# Nanobody replacements at a β-sheet site on a PaaI family thioesterase

A β-sheet surface poses an awkward chemical problem: a binder must cover small residues, fit around projecting aromatic rings and compensate polar groups for the water they lose. The site on this target, a gammaproteobacterial PaaI family thioesterase, consisted mostly of strands, with alanine and glycine set among tyrosines and acidic residues.

Target sequence: MVFEQGKTGIGSTEKLFDMFFTHVGTHRDLGLTLQNIEGDIAKIHLPFQSKHADSIENGSLHTTAIATAIDSACGCAVMLHLGKPAAIATVNLRIDYMRKPEPGRGLVIEASCYQYAEDFIYVGAAAYQVNSKIMCCNAVGIFKSDTPGPVLGMEIT

Starting nanobody: EVQLVESGGGVVQPGRSLRLSCAASGFLFFIASMHWVRQAPGKGLEWIGNIRLGGITDYNPSLKSLVTISRDDSTNTLYLQMNSLRAEDTAIYYCAREKPQRPGSTEYKFDYWGKGTLVTVSS

The two are predicted to dock like this:
Amino acid sequence: MVFEQGKTGIGSTEKLFDMFFTHVGTHRDLGLTLQNIEGDIAKIHLPFQSKHADSIENGSLHTTAIATAIDSACGCAVMLHLGKPAAIATVNLRIDYMRKPEPGRGLVIEASCYQYAEDFIYVGAAAYQVNSKIMCCNAVGIFKSDTPGPVLGMEIT
Amino acid sequence: EVQLVESGGGVVQPGRSLRLSCAASGFLFFIASMHWVRQAPGKGLEWIGNIRLGGITDYNPSLKSLVTISRDDSTNTLYLQMNSLRAEDTAIYYCAREKPQRPGSTEYKFDYWGKGTLVTVSS
């Protein structure tokens, strides 16, 4: 599947996202990994970890972990659209938590750009339980691609 | 893989109504701008309308009073309701996904199409 004008090499795009997930400490703590790229969709795996659960026993992924994973997946979708690493800032992100994930279940976040206006990029995302078509969350957000600051997204300062 | 599958076509009498469906898979349906396009025998493509994120619709002005586009994001399904059907509405009806556009573009471009469903309006 091509990205607007032509497909970047599959290895280079996946390598870019792997670097993104290893470079940012928050992404490592959540265990975020690129599961797949299908067309213009970035698919990001958020594994279940008990430290991110909403309770000690039979807990589900906490909304804070989900929100962070969604923001990261949207950033990946923006970089997929741009075809390169870029300084990206979240302008806004609205998340609808429609259904709680089953206890102990990881999520796959699918994110894709759907509109562009100058340097504003409109991104949507949905979080599904692993191996499920049931959407737990959906999100829409606006990201800005020409911001000053470090390349590869989030800066923890 | 992106798939768009239309259904609901068939033979229908003039003056009747018909609802077409388009089942979508392989992409984030709820954020996509989705379109209906038709092609009558021996004619070019005619744009019917679209529906965008949030349920916002635009229609071909010549068809606006006769059609309604809707979507069900929980089932990834696009719909076309057609009312007061006429013989001239006989066509193959396609659903199509809009390709995201760069700033300054004024035309719709489509990156995926369904196979179409035939509607025949005849007595």

All structures and effects on binding were computed, not measured. Each variant was compared with its parent, the best design up to that point, and its replacements were discarded unless described as kept.

## p.Phe30Tyr, p.Arg97Tyr and p.Pro100Lys

In the binder's CDR1, Phe30 rested against target Ala125 and Asn138. In CDR3, Arg97 formed a salt bridge with target Asp40, and Pro100 lay against target Tyr116. With all three replaced, predicted affinity was lower. The variant could not be placed reliably on the target, so no contact explained the loss.

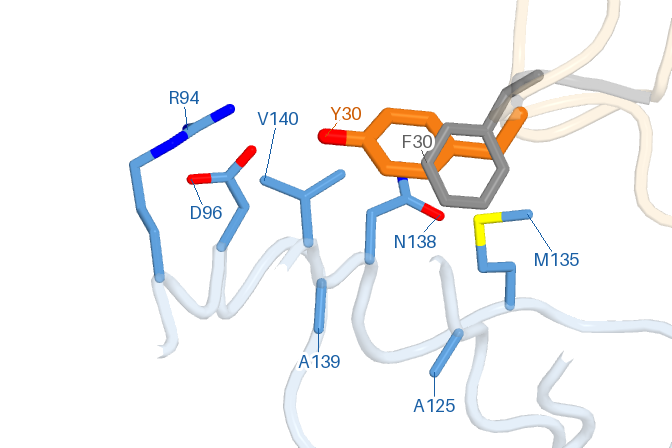
Binder p.Phe30Tyr, with the old side chain in gray, the new one in orange, and target residues including Ala125, Asn138 and Val140 in blue. Here and below, any dashes link polar atoms that lie close in one sampled model; the discussion ignores those that don't recur across predictions.

## p.Phe30Trp, p.Arg97Tyr and p.Pro100Val

This variant changed the same binder residues, which contacted target Ala125, Asn138, Asp40 and Tyr116. It was predicted to impair binding severely. No dependable complex emerged. Tryptophan may have been too large for position 30, but its effect was not isolated.

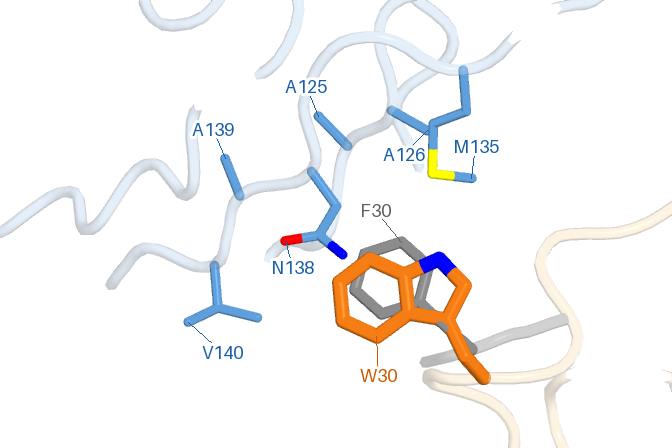
Binder p.Phe30Trp beside target Ala125, Met135 and Asn138.

## p.Pro100Gly

Binder Pro100, whose ring leaned on target Tyr116, became glycine. Predicted affinity was essentially unchanged. Gly100 only grazed target Tyr114. Binder Ile31, Arg97 and Pro103 also lost their contacts with target Ser112, Asp40 and Tyr116, respectively. Apparently neither the proline ring nor those interactions contributed much on balance.

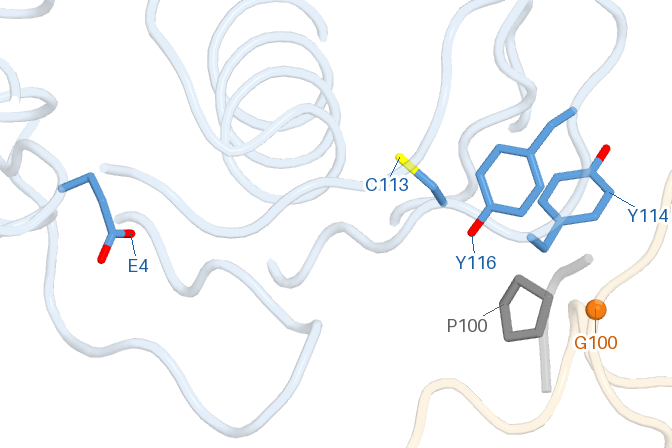
Binder p.Pro100Gly near target Cys113, Tyr114 and Tyr116.

## p.Phe27Asn, p.Leu28Phe and p.Tyr112Trp

In CDR1, Phe27 brushed target Ile41, while Leu28 nestled against target Glu110, Ala111 and Ala125. Binder Tyr112, in CDR3, had no persistent target contact. Predicted affinity was much lower after these replacements, and the binding geometry was uncertain. A rigid ring might not have fitted where the branched leucine sat, although either other change could have contributed.

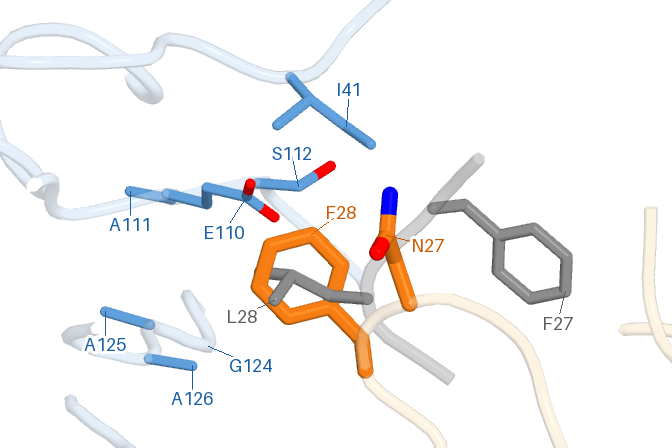
Binder p.Leu28Phe and p.Phe27Asn with target Ile41, Glu110, Ala111 and Ala125.

## p.Phe30Glu, p.Ile31Leu and p.Lys99Asn

Binder Phe30 covered target Ala125 and Asn138, and its CDR1 neighbor Ile31 met target Ser112, Tyr114 and Gly124. Lys99 in CDR3 had no regular partner on the target. Together, the replacements were predicted to impair binding greatly. No credible placement was found. Burying a carboxylate against a largely nonpolar patch is costly, which offered one possible explanation.

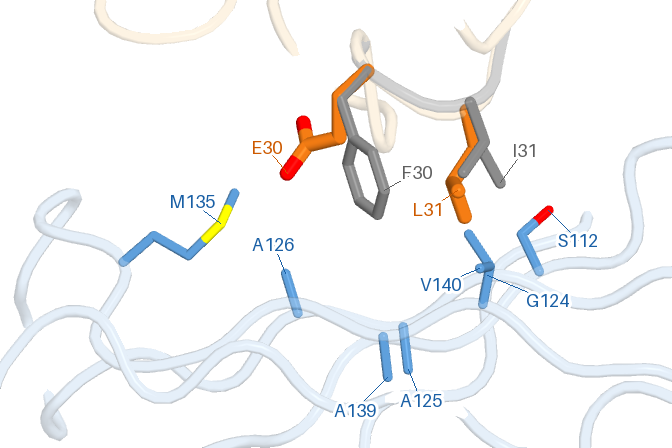
Binder p.Ile31Leu and p.Phe30Glu, superimposed on the parent's pose, with target Ser112, Gly124 and Ala125.

## p.Pro103Val

Pro103 in CDR3 touched target Tyr116 and Ala117. With valine there, predicted affinity was much higher, and this variant became the parent.

Val103 contacted target Gln115, Ala117 and Tyr122, and its backbone hydrogen-bonded to that of target Tyr116. Binder Arg102 also settled against Tyr116, while Pro100 left it. Unlike proline, valine has a backbone NH and favors an extended conformation, so it probably helped the loop pair with the target strand.

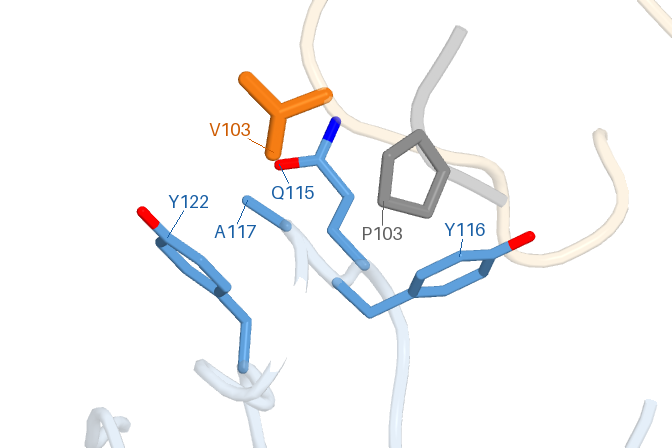
Binder p.Pro103Val, with the old binder superimposed on the new pose, beside target Gln115, Tyr116, Ala117 and Tyr122.

## p.Ser33Ala, p.Ile56Thr and p.Pro100Val

Neither Ser33 in CDR1 nor Ile56 in CDR2 consistently touched the target, and binder Pro100 now lay against target Tyr114. The combination was predicted to improve binding, and all three replacements were kept.

Val100 reached both target Tyr114 and Tyr116, whereas Ala33 and Thr56 formed no lasting contacts. A compact hydrophobic side chain plausibly suited the two rings, though the gain could not be assigned to valine alone.

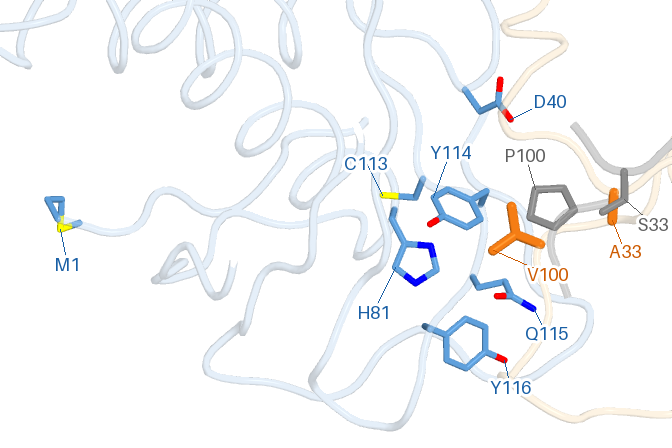
Binder p.Pro100Val and p.Ser33Ala with target His81, Tyr114 and Tyr116.

## p.Gly26Arg, p.Ile31Trp and p.Arg52His

Gly26 in CDR1 skimmed target Ile41, and Arg52 in CDR2 lightly touched target Gln115. Binder Ile31 sat against target Ser112, Tyr114 and Gly124. The variant had far lower predicted affinity and no well-defined bound arrangement. Crowding by tryptophan at position 31 was a plausible but unproven cause.

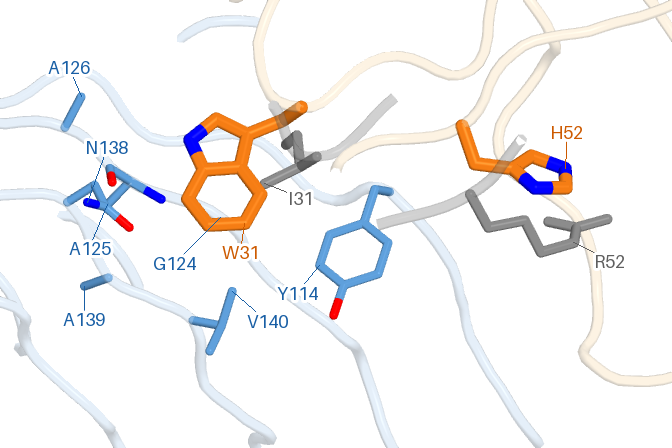
Binder p.Ile31Trp and p.Arg52His near target Tyr114, Gly124 and Val140.

## p.Val100Lys

Binder Val100, which contacted target Tyr114 and Tyr116, became lysine. This was predicted to impair binding.

Lys100 stretched along target His81, Cys113, Tyr114 and Tyr116 and hydrogen-bonded to His81. However, binder Gln101 lost the backbone hydrogen bond it had made with target Tyr116, and binder Arg97 lost its salt bridge. Accommodating the long, charged side chain may have pulled CDR3 out of alignment with the strand, outweighing the added contacts.

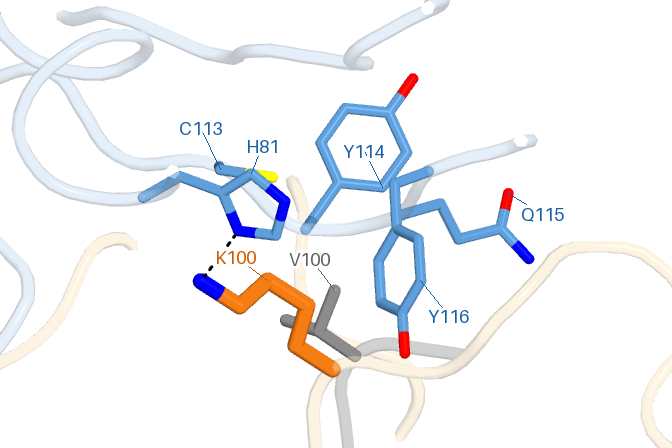
Binder p.Val100Lys among target His81, Cys113, Tyr114 and Tyr116.

## p.Val100Lys, p.Val103Pro and p.Lys109Tyr

Within CDR3, Val100 touched target Tyr114 and Tyr116, Val103 paired with the backbone of that Tyr116, and Lys109 had no stable target contact. Replacing all three left predicted affinity much lower.

Lys100 lay against target Tyr114, formed a salt bridge with Asp40 and hydrogen-bonded to the Cys113 backbone. Binder Arg97 lost its bridge, and Tyr109 found no partner. Pro103 only skimmed target Gln115 and Tyr116, and the backbone bonds from binder positions 101 and 103 disappeared. Lost strand pairing was the likeliest explanation.

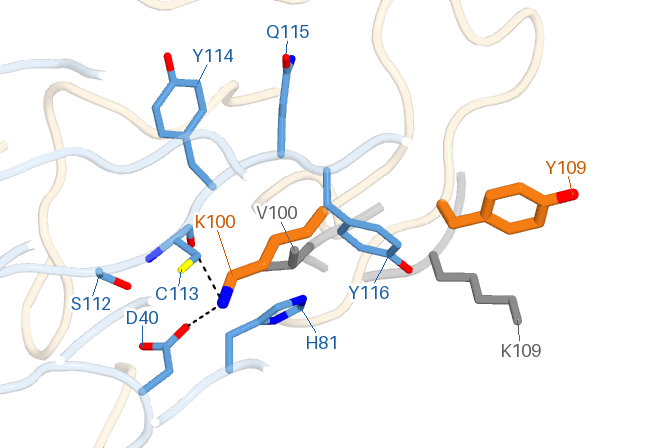
Binder p.Val100Lys and p.Lys109Tyr with target Asp40, Cys113 and Tyr114.

## p.Arg97Lys, p.Glu98Gln and p.Ser105Asp

Of these CDR3 residues, only Arg97 engaged the target consistently, through its salt bridge to Asp40. Predicted affinity was higher with the three replacements, and they were carried forward. None of the new residues held a target contact, so the contacts did not explain the gain. The salt bridge appeared dispensable in this setting.

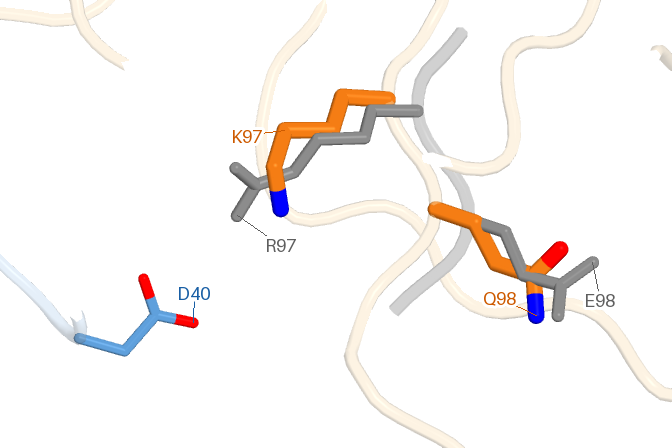
Binder p.Arg97Lys and p.Glu98Gln with target Asp40.

## p.Leu28Ser, p.Phe30Leu and p.Val100Phe

Binder Leu28 and Phe30 covered the patch around target Ala125, while Val100 now met target Tyr114, Gln115 and Tyr116. These replacements were predicted to impair binding sharply, and no trustworthy complex resulted. Reduced coverage by CDR1, excess bulk at position 100, or both could have been responsible.

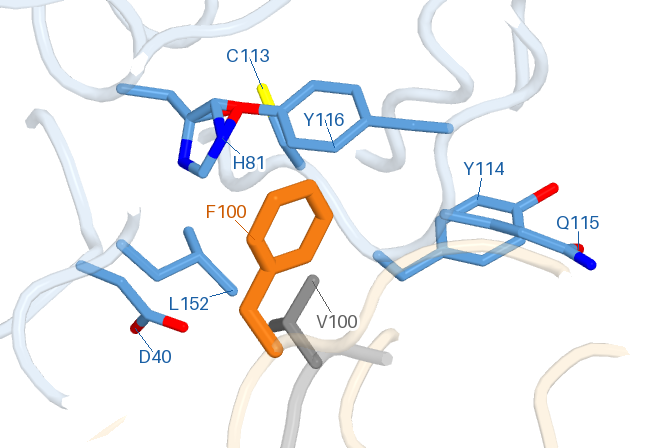
Binder p.Val100Phe near target His81, Tyr114, Gln115 and Tyr116.

## p.Phe30Ser

Here binder Phe30, lying over target Ala125 and Asn138, was replaced alone. Predicted affinity was far lower. Ser30 made no sustained contact, suggesting that a small polar side chain could not supply the ring's packing. This was consistent with the earlier losses in variants lacking Phe30.

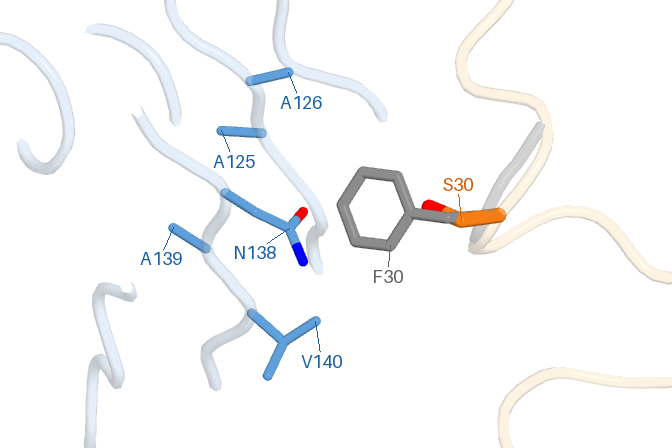
Binder p.Phe30Ser beside target Ala125, Asn138 and Val140.

## p.Arg102Tyr

Arg102 in CDR3 rested on target Tyr116. Tyrosine in its place was predicted to impair binding. Tyr102 touched the same residue, so the contacts gave no clear reason. The positive charge of arginine may have suited the aromatic ring or nearby target Glu118, although no salt bridge was seen.

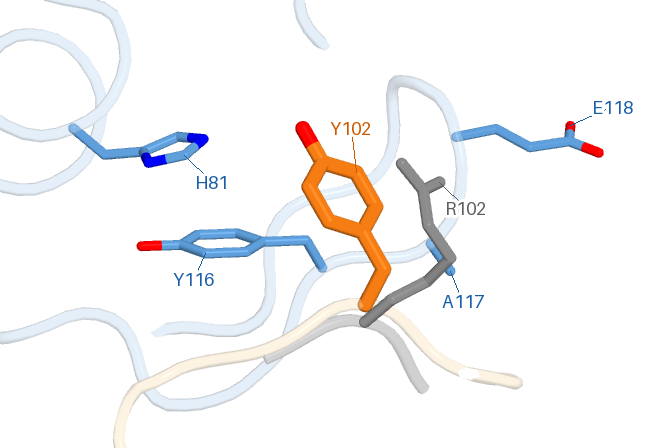
Binder p.Arg102Tyr with target His81, Tyr116 and Glu118.

## p.Phe27Leu

Binder Phe27, in glancing contact with target Ile41, became leucine. Predicted affinity stayed about the same, and the parent was retained. Leu27 touched Ile41 just as lightly, suggesting that this peripheral position did not need an aromatic ring.

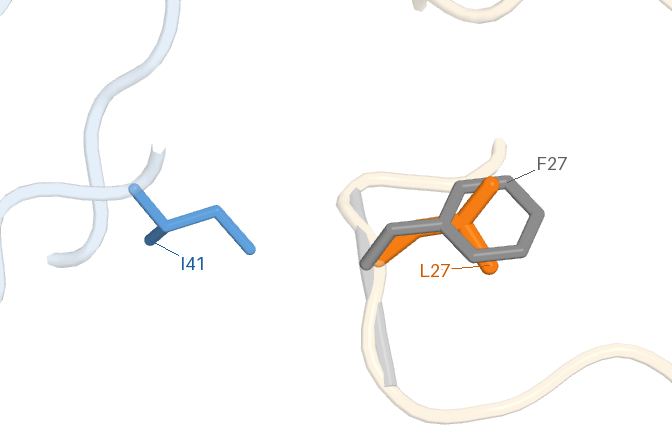
Binder p.Phe27Leu beside target Ile41.

## The resulting design

The best design carried p.Ser33Ala, p.Ile56Thr, p.Arg97Lys, p.Glu98Gln, p.Pro100Val, p.Pro103Val and p.Ser105Asp. Its predicted affinity was much higher than that of the starting nanobody, and its interface was modelled with confidence.

Final sequence: EVQLVESGGGVVQPGRSLRLSCAASGFLFFIAAMHWVRQAPGKGLEWIGNIRLGGTTDYNPSLKSLVTISRDDSTNTLYLQMNSLRAEDTAIYYCAKQKVQRVGDTEYKFDYWGKGTLVTVSS

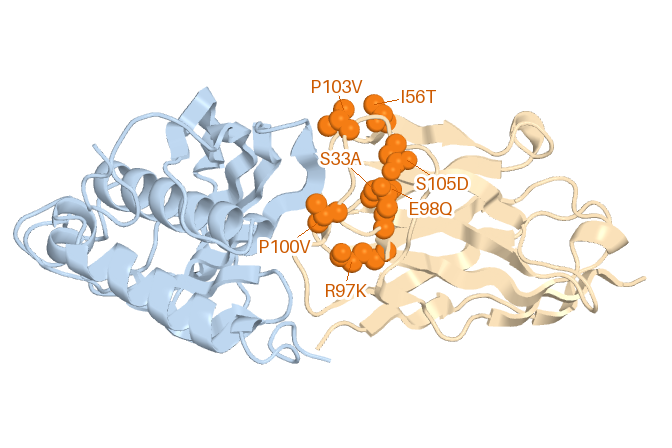
The whole final complex, with the target in pale blue, the binder in pale orange and side chains that differ from the start as orange spheres.

## What the predictions favored

The predictions favored a hydrophobic CDR1 over the target's small strand residues, with binder Leu28 and Phe30 around Ala125 and Ile31 beside Gly124. Leu53 in CDR2 added packing against target Tyr114. The evidence was clearest for Phe30, since positions 28 and 31 changed only in combinations and position 53 was untested.

In CDR3, they favored backbone pairing of binder Gln101 and Val103 with target Tyr116, supported by a compact hydrophobic residue at 100 and arginine over tyrosine at 102. A salt bridge to target Asp40 was not required, and binder position 27 tolerated leucine. The changes to avoid in the binder were proline at 103, lysine at 100, loss of phenylalanine at 30 and, less certainly, bulky aromatics at 28, 31 or 100.